Design review of a nanobody against a wheat pectinesterase inhibitor domain

Target, a pectinesterase inhibitor domain-containing protein from Triticum aestivum: MQQGHINLSPSHKEETTAYAILVLSAAVESTRTTSHTLTYQLQKNASISVQERAFYGACLTDYVAALNSLYHTLVVMLPNCFFQGINDDYLSALASVNSCRDRFIGPAMYMSPVYPLVLADRNKALLAYSLGKLLL

Starting nanobody: QVQLVESGGGLVQAGGSLRLSCAASGFTISGLIVAWYRQAPGKEREWVAAIRGRGDSTKYADSVKGRFTISRDNAKNTVYLQMNSLKPEDTAVYYCYVPSDERYWGQGTQVTVSA

The two are predicted to dock like this:
């Protein structure tokens, strides 16, 4: 894993932290948007089945936990240079997004407009985790 | 509907102690990370402490480490900040914060430490 050096920078960790914040911000924004989509489906879409309503609700709970973990790293850990422990945040967020992903079975994997969003969020969180590991 | 309510602030002499509470209603804070921030007059809000939902993983700002202890009671849906050996520079409004999509903040509780 190569990191670029910026001319005149005194610290590799400072540059890596800036990139980690950028990538994490993108993961947070994507995850937040999906959370709003889940809320919209539950509140406004009369066409979802009883089964879809149940697992969309469970997914929203998963996404609250995921966002809490990612926001903690974004707002608390990285700005204060608290690098020990950020893996717990990323892994907790990934576990929560994966829990939501795993609720989609059978036709829901093809029919739900939410499933591709969950897959994309997982990939962005995984990328953020990979970059965050460089700070440890 | 969703609220964080801080309490336990007050006036105390330097060297004294206070215990702040952050009670959540309208949602469950079990399993969620909760942080304390404070804001002194004319200054920006600064981070003080955080606790993870899965046990005893805690972090503190250097200025309070060793004097403040954050803890949680999930049965009461409440997080605490035990503040010992208080100094006048700890004077601030203390806020509870749950990192989330809505960025839930409490209304704050005043802590005043007299010399």
């Amino acid at each position: 894993m190569q990191q670029g050096h910026i001319n005149l920078s005194p610290s590799h960790k400072e540059e890596t932290t800036a990139y980690a914040i950028l990538v994490l911000s993108a993961a947070v924004e994507s995850t937040r948007t999906t959370s709003h989509t889940l809320t919209y489906q539950l509140q406004k879409n009369a066409s979802i089945s009883v089964q879809e309503r149940a697992f969309y609700g469970a997914c929203l709970t998963d996404y609250v936990a995921a966002l809490n973990s990612l926001y903690h790293t974004l707002v608390v850990m990285l700005p204060n240079c608290f690098f020990q422990g950020i893996n717990d945040d990323y892994l907790s967020a990934l576990a929560s997004v994966n829990s939501c992903r795993d609720r989609f079975i059978g036709p829901a994997m093809y029919m739900s407009p939410v499933y591709p969003l969950v897959l994309a969020d997982r990939n962005k969180a995984l990328l953020a985790y990979s970059l965050g590991k460089l700070l440890l | 509907q969703v609220q964080l309510v801080e309490s336990g602030g007050g006036l105390v002499q330097a060297g004294g102690s206070l215990r702040l509470s952050c009670a959540a209603s309208g949602f469950t804070i079990s399993g969620l990370i909760v942080a304390w921030y404070r804001q002194a007059p004319g200054k920006e809000r600064e981070w003080v402490a955080a606790i993870r939902g899965r046990g005893d993983s805690t972090k503190y700002a250097d200025s309070v480490k060793g004097r403040f202890t954050i803890s949680r009671d999930n049965a009461k849906n409440t997080v605490y900040l035990q503040m010992n050996s208080l100094k006048p520079e700890d004077t601030a409004v203390y806020y509870c914060y749950v990192p989330s999509d809505e960025r839930y903040w409490g209304q704050g509780t005043q802590v005043t430490v007299s010399a």

The site is mostly helical. The target's N68, Y71 and H72 form its center, with V76 and F82 offering nonpolar surface, G85, D88 and D89 an acidic edge, and R32 and H36 a polar flank. The nanobody, numbered sequentially rather than by an antibody scheme, covers the center with L32 and I33 of CDR1 and P99 of CDR3. Its framework W47 rests on the nonpolar surface, R52 of CDR2 meets the acidic edge, and D101 of CDR3 reaches the flank.

All structures and binding effects here are computed, and none has been tested by experiment. Each mutant is built on and compared with the reference, the best design so far. Swaps always name binder residues.

The first mutant is R52->Q. The arginine hydrogen-bonds to the target's G85 backbone and forms a salt bridge with its D89. With this swap, predicted binding should stay about the same. Glutamine keeps a hydrogen bond to D89, while the binder's I33 gains the target's S69 and its K59 pairs with the target's D88. These gains may offset the lost charge. The reference is unchanged.

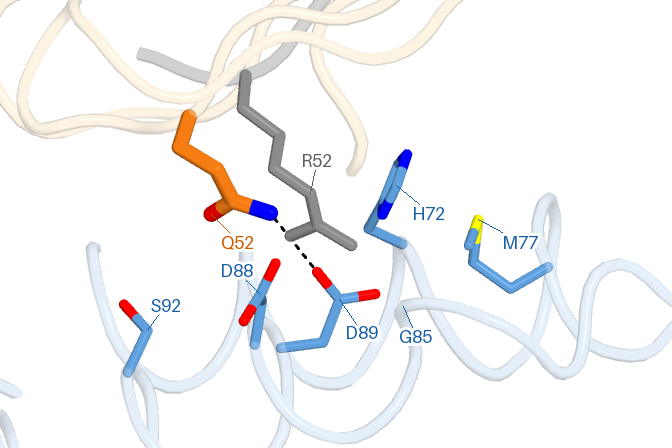
R52->Q near the target's G85, D88 and D89, with the old side chain gray, the new one orange and target residues blue. Throughout, dashed lines are the polar contacts of just the one model drawn; some don't hold up in repeat predictions, and the text doesn't count them.

I33->P changes a residue that packs against the target's N68 and H72 and hydrogen-bonds to N68 through its backbone. This mutant is predicted to bind far less tightly and has no reliable placement on the target. Proline lacks an amide hydrogen and restricts the backbone, so it probably disrupts the bond to N68 or the shape of CDR1.

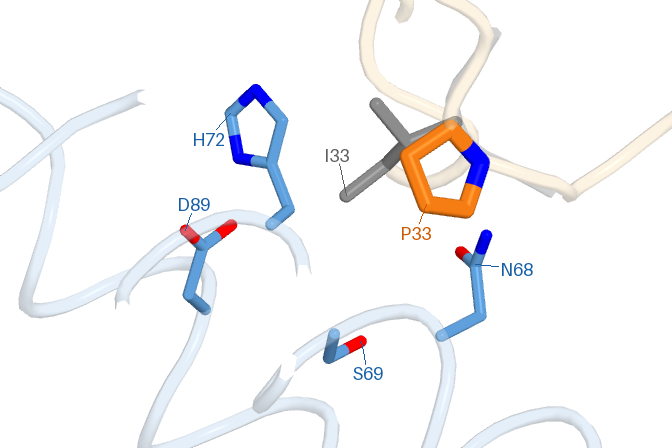
I33->P overlaid on the reference pose, near the target's N68 and H72.

I33->Y, A50->T, R52->I and P99->S come together. I33 and P99 hold the target's N68 and H72, A50 grazes H72, and R52 holds the acidic edge. Against the reference, this set likely loses by a wide margin, with no dependable pose. Several anchors change at once, so no single swap can be blamed.

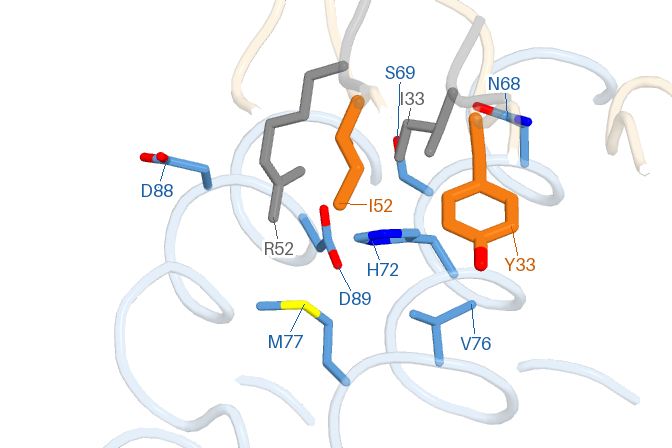
I33->Y and R52->I overlaid on the reference pose, near the target's N68, H72 and D89.

Y97->V shrinks a CDR3 residue that only brushes the target's V75. In the model, it appears to leave the binder better at binding. Valine makes no lasting contact itself, but the binder's L32 now packs against the target's A65, and its K59 against the target's M77. Removing the ring may let the nanobody settle closer. This mutant becomes the reference.

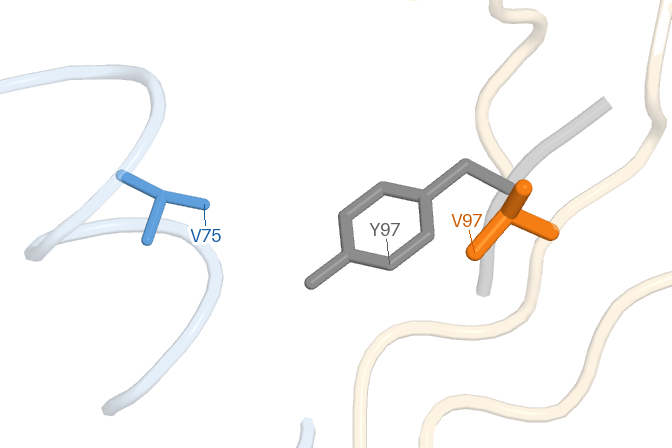
Y97->V beside the target's V75.

The next mutant combines I33->G, K59->N, D101->E and R103->G. I33 holds the central helix, K59 lies against the target's M77 and F82, D101 skims its S35 and H36, and R103 has no regular partner. With these swaps, the complex is expected to be much less stable, and no convincing pose emerges. Lost packing and two flexible glycines are plausible causes.

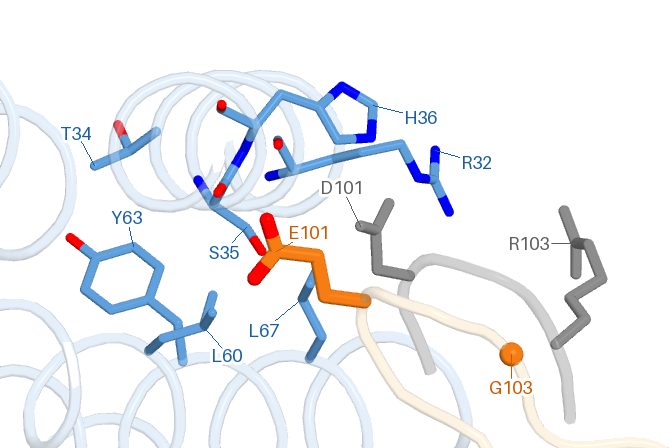
D101->E and R103->G overlaid on the reference pose, near the target's R32, S35 and H36.

R103->E reverses the charge of a CDR3 residue with no lasting target contact. When it goes in, predicted affinity falls sharply. Glutamate finds no partner either, but the pose shifts. The binder's D101 moves onto the target's Y71, while its L32 and K59 lose the target's A65 and F82, respectively. The effect seems indirect, perhaps through the shape of CDR3.

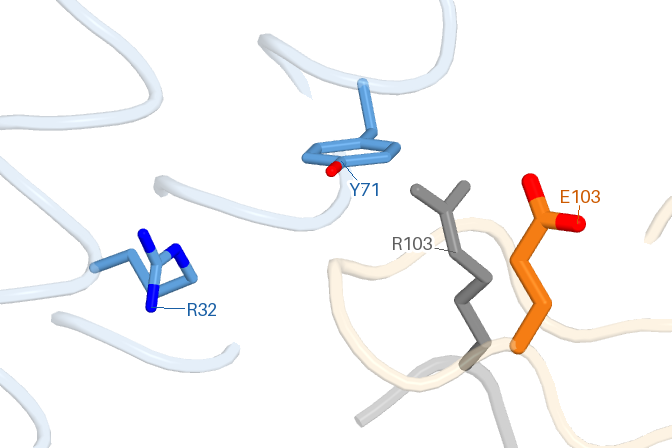
R103->E with the target's R32 and Y71.

I33->L, R52->E, P99->A and D101->E alter both residues whose backbones bond to the target's N68, the salt bridge to its D89, and a light touch on its H36. Once they are applied, predicted binding weakens greatly and the placement becomes uncertain. A glutamate facing the target's D88 and D89 could be repelled, although this mutant does not isolate that effect.

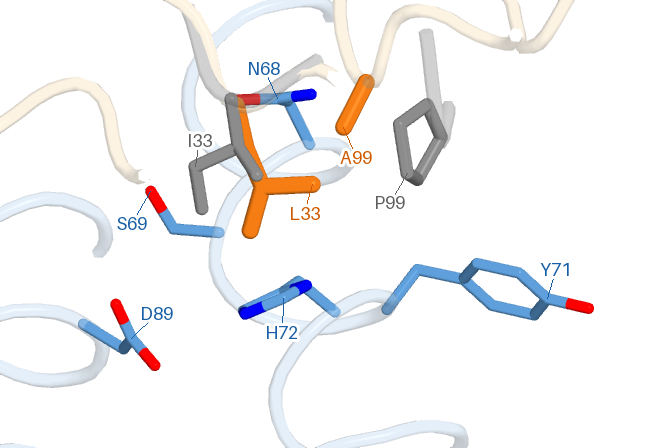
I33->L and P99->A overlaid on the reference pose, near the target's N68, Y71 and H72.

I33->F, R52->V, P99->T and D101->S change the same four positions, spanning the center, acidic edge and flank. This mutant is predicted to bind far less tightly, again without a credible pose. Valine cannot hydrogen-bond to the acidic edge and threonine frees a backbone that proline restrained, but the individual effects remain unknown.

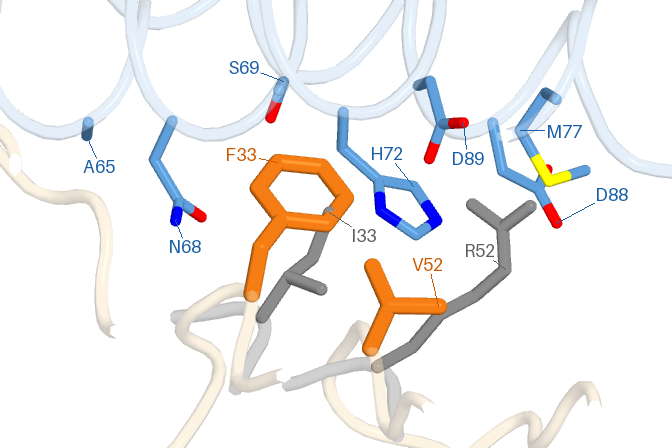
I33->F and R52->V overlaid on the reference pose, near the target's N68, H72 and D89.

R103->H puts a shorter, mostly neutral ring in place of the arginine, which has no steady hold on the target. Against the reference, it likely loses on binding. Histidine packs against the target's Y71, but the binder's K59 loses the target's M77. A local gain may be costing fit across the interface.

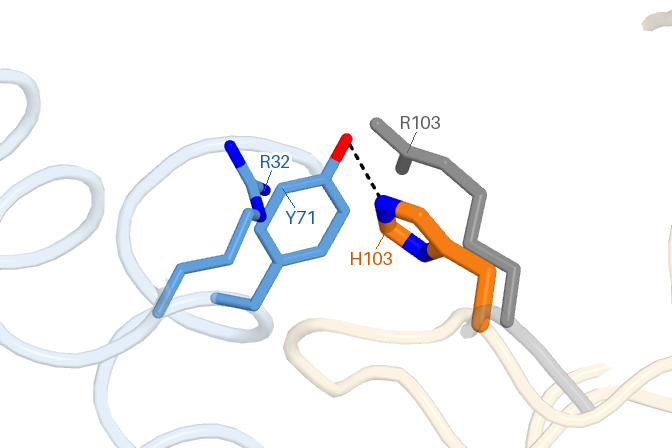
R103->H with the target's R32 and Y71.

A50->V, P99->I, S100->R and R103->G come next. A50 grazes the target's H72, P99 bonds to its N68, S100 lightly touches its R32, V64, L67, N68 and Y71, and R103 is unengaged. In the model, the binder appears far worse at binding and finds no trustworthy pose. Three larger side chains may crowd the central helix, though their effects cannot be separated.

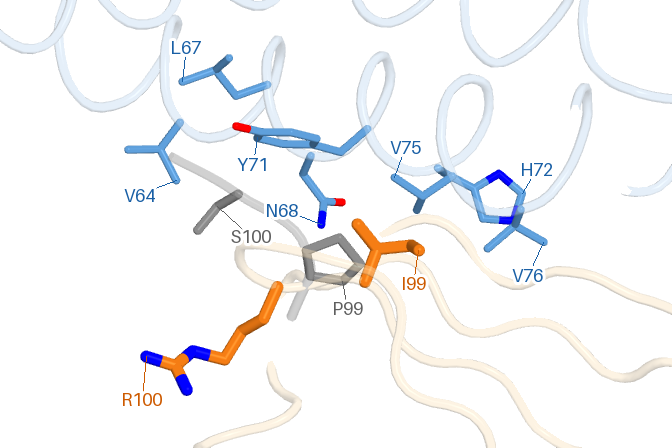
P99->I and S100->R near the target's V64, L67, N68 and Y71.

R52->K, K59->S, S100->M and D101->I replace the link to the acidic edge, the packing on the target's M77 and F82, and two light CDR3 contacts. With all four, the complex is expected to be less stable. K52 keeps the salt bridge to the target's D89, M100 packs against its L67 and Y71, S59 only grazes its H72, and I101 has no regular partner. The pose shifts, and the binder's L32 and P99 both lose their hold on the target's N68. New contacts from the binder's G31 and Y37 apparently do not make up the difference.

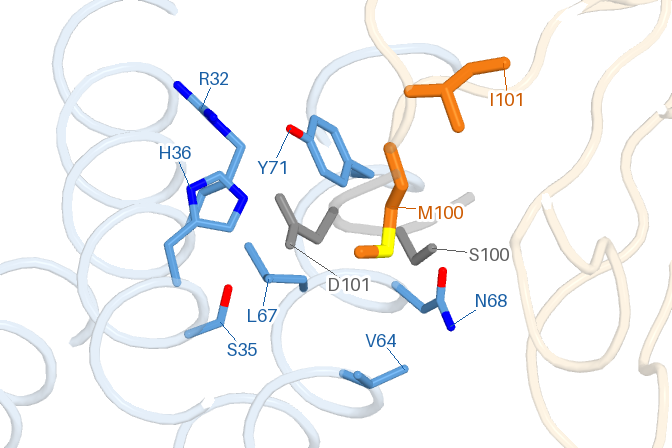
S100->M and D101->I near the target's H36, L67 and Y71.

R52->L replaces the side chain that bonds to the target's G85 and D89 with a nonpolar one. When it goes in, predicted affinity drops steeply and no reliable pose remains. Since glutamine is tolerated here, the acidic edge seems to need a hydrogen-bond donor more than a positive charge.

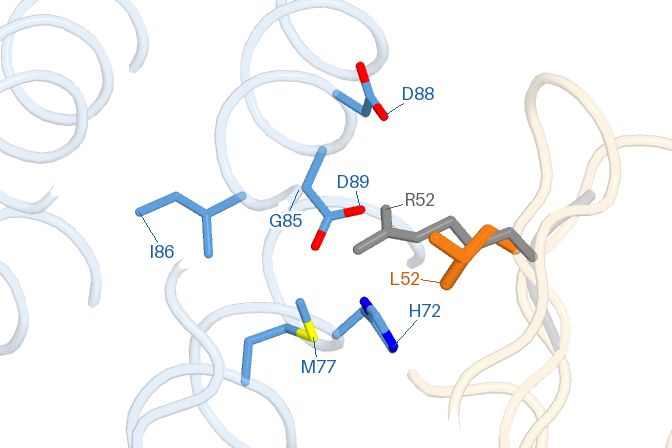
R52->L near the target's G85, D88 and D89.

S100->A removes a hydroxyl from a residue lying loosely against the target's R32, V64, L67, N68 and Y71. With this swap, predicted binding should strengthen. The A100 backbone now hydrogen-bonds to the target's R32. A small nonpolar side chain may suit the neighboring valine and leucine and help the loop settle. This mutant becomes the reference, carrying V97 and A100.

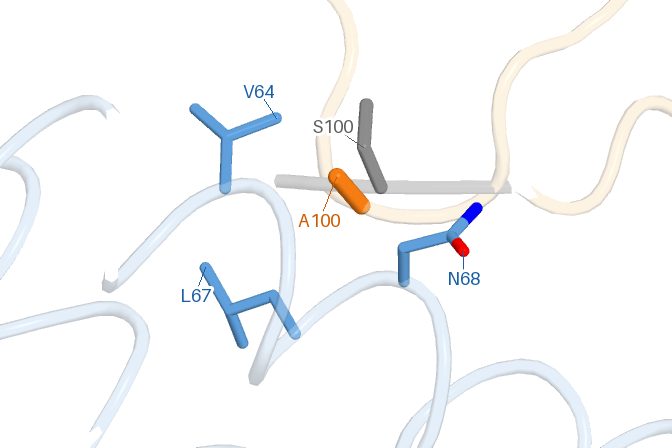
S100->A near the target's V64, L67 and N68.

I33->P, R52->K, R54->N and A100->G change the residues bonding to the target's N68, D89 and R32, plus the unengaged R54. This mutant is predicted to bind far less tightly and cannot be placed with confidence. Proline at 33 has that effect alone, so it may be enough to explain the result.

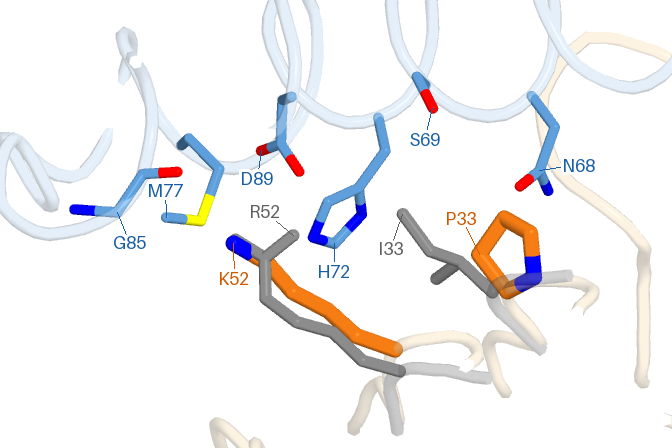
I33->P and R52->K overlaid on the reference pose, near the target's N68, H72 and D89.

V98->I, D101->T, R103->H and Y104->N all lie in CDR3. V98 brushes the target's N68, D101 and R103 skim the region around its S35, and Y104 packs against its V64. Against the reference, the set likely loses heavily. T101 packs against the target's R32 and Y71, but I98 and H103 make only glancing contact, and N104 loses V64. The binder's P99 and A100 each lose a backbone bond, and its K59 leaves the target's F82, suggesting a poorer overall fit.

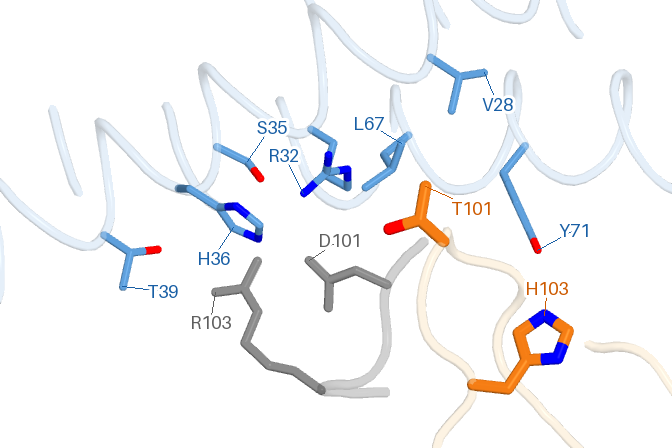
D101->T and R103->H near the target's R32, H36 and Y71.

R103->E returns on the current reference, where the arginine lightly touches the target's S35, T39 and L60. In the model, it appears to leave the binder much worse at binding. Glutamate hydrogen-bonds to the target's Y71, and the binder's D101 gains the target's R32, H36 and L67. However, the binder's A100 loses its bond to R32 and its Y104 leaves the target's V64. The contacts alone do not explain so large a drop.

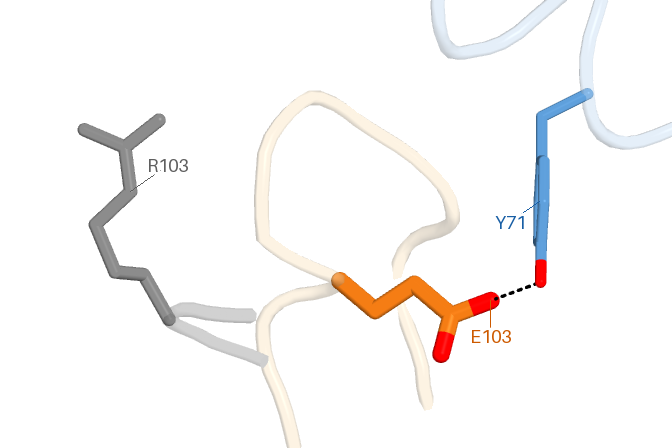
R103->E beside the target's Y71, with the old binder overlaid on the new pose.

I33->S puts a small polar residue where isoleucine packs against the target's N68 and H72. With this swap, the complex is expected to be less stable. Serine keeps the backbone bond to N68 and the contact with H72, and the binder's A50 gains the target's V76. Packing on N68 is lost, which suggests that the side chain matters as well as the backbone.

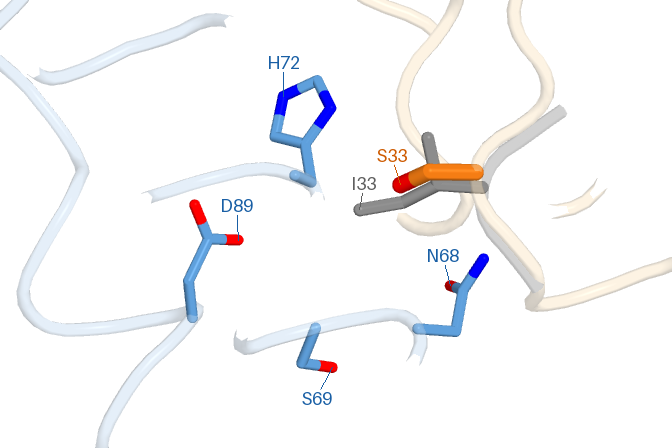
I33->S near the target's N68 and H72.

I29->F, G31->L, I33->F and R103->E come together. I29 and G31 in CDR1 have no lasting target contact, I33 holds the target's N68 and H72, and R103 skims the flank. When they go in, predicted affinity rises, and this mutant becomes the reference. F33 keeps the backbone bond and spreads across the target's N68, Y71, H72 and V76. L31 grazes N68, while F29 and E103 have no steady partners. The binder's L32 trades the target's A65 for V64, and its W47 and A50 gain the target's N80 and V76, respectively, although its P99 and A100 each lose a backbone bond. The broad packing of F33 is a plausible cause, but no mutant isolates it, and F33 also appears in an earlier unfavorable set. E103, costly alone, may simply be tolerated here.

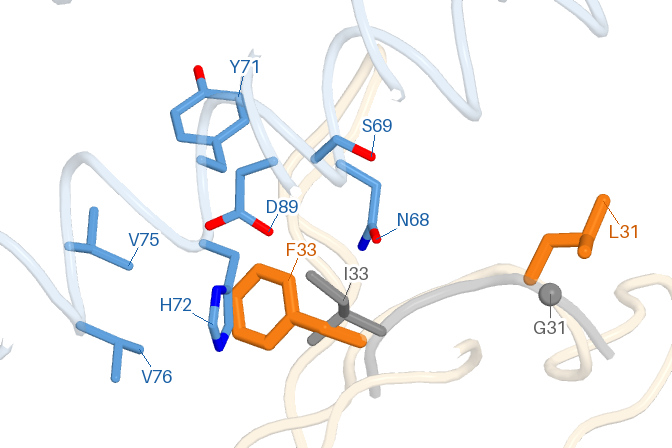
I33->F and G31->L near the target's N68, Y71, H72 and V76.

This is the best design overall, carrying I29->F, G31->L, I33->F, Y97->V, S100->A and R103->E. It has a confidently modeled interface and is predicted to bind far better than the start.

Final nanobody: QVQLVESGGGLVQAGGSLRLSCAASGFTFSLLFVAWYRQAPGKEREWVAAIRGRGDSTKYADSVKGRFTISRDNAKNTVYLQMNSLKPEDTAVYYCVVPADEEYWGQGTQVTVSA

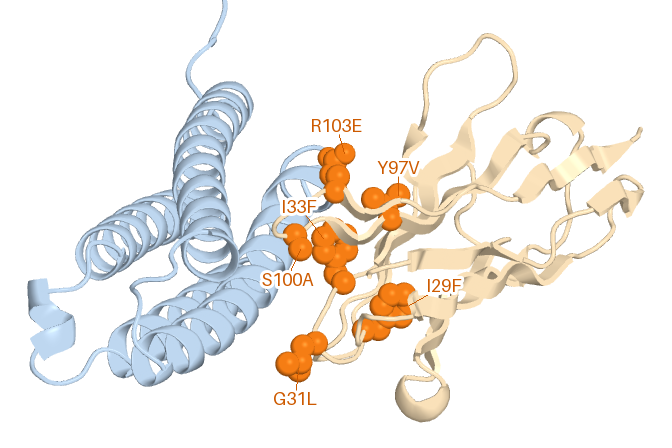
The final complex, with the target pale blue, the binder pale orange and side chains that differ from the start as orange spheres.

For this target, the predictions favor a firm hold on the helix bearing N68, Y71 and H72, with backbone hydrogen bonds to N68 from binder positions 33 and 99. Position 33 suits a sizable hydrophobic side chain, phenylalanine in the best design. Proline at 99 is worth keeping, though it is never replaced alone. Binder position 52 needs a long hydrogen-bond donor for the target's D89, either arginine or glutamine. The binder's W47, A50 and K59 cover the patch around the target's V76, M77 and F82, while its L32 packs against the target's V64 and N68. In CDR3, valine at 97 and alanine at 100 are favored, with D101 and E102 hydrogen-bonding to the target's H36.

The predictions argue against proline or serine at binder position 33, a nonpolar residue at 52, and replacing several anchors at once. Position 103 calls for caution despite its sparse contacts, since every lone swap of its arginine lowers predicted binding and glutamate fares well only alongside the CDR1 changes.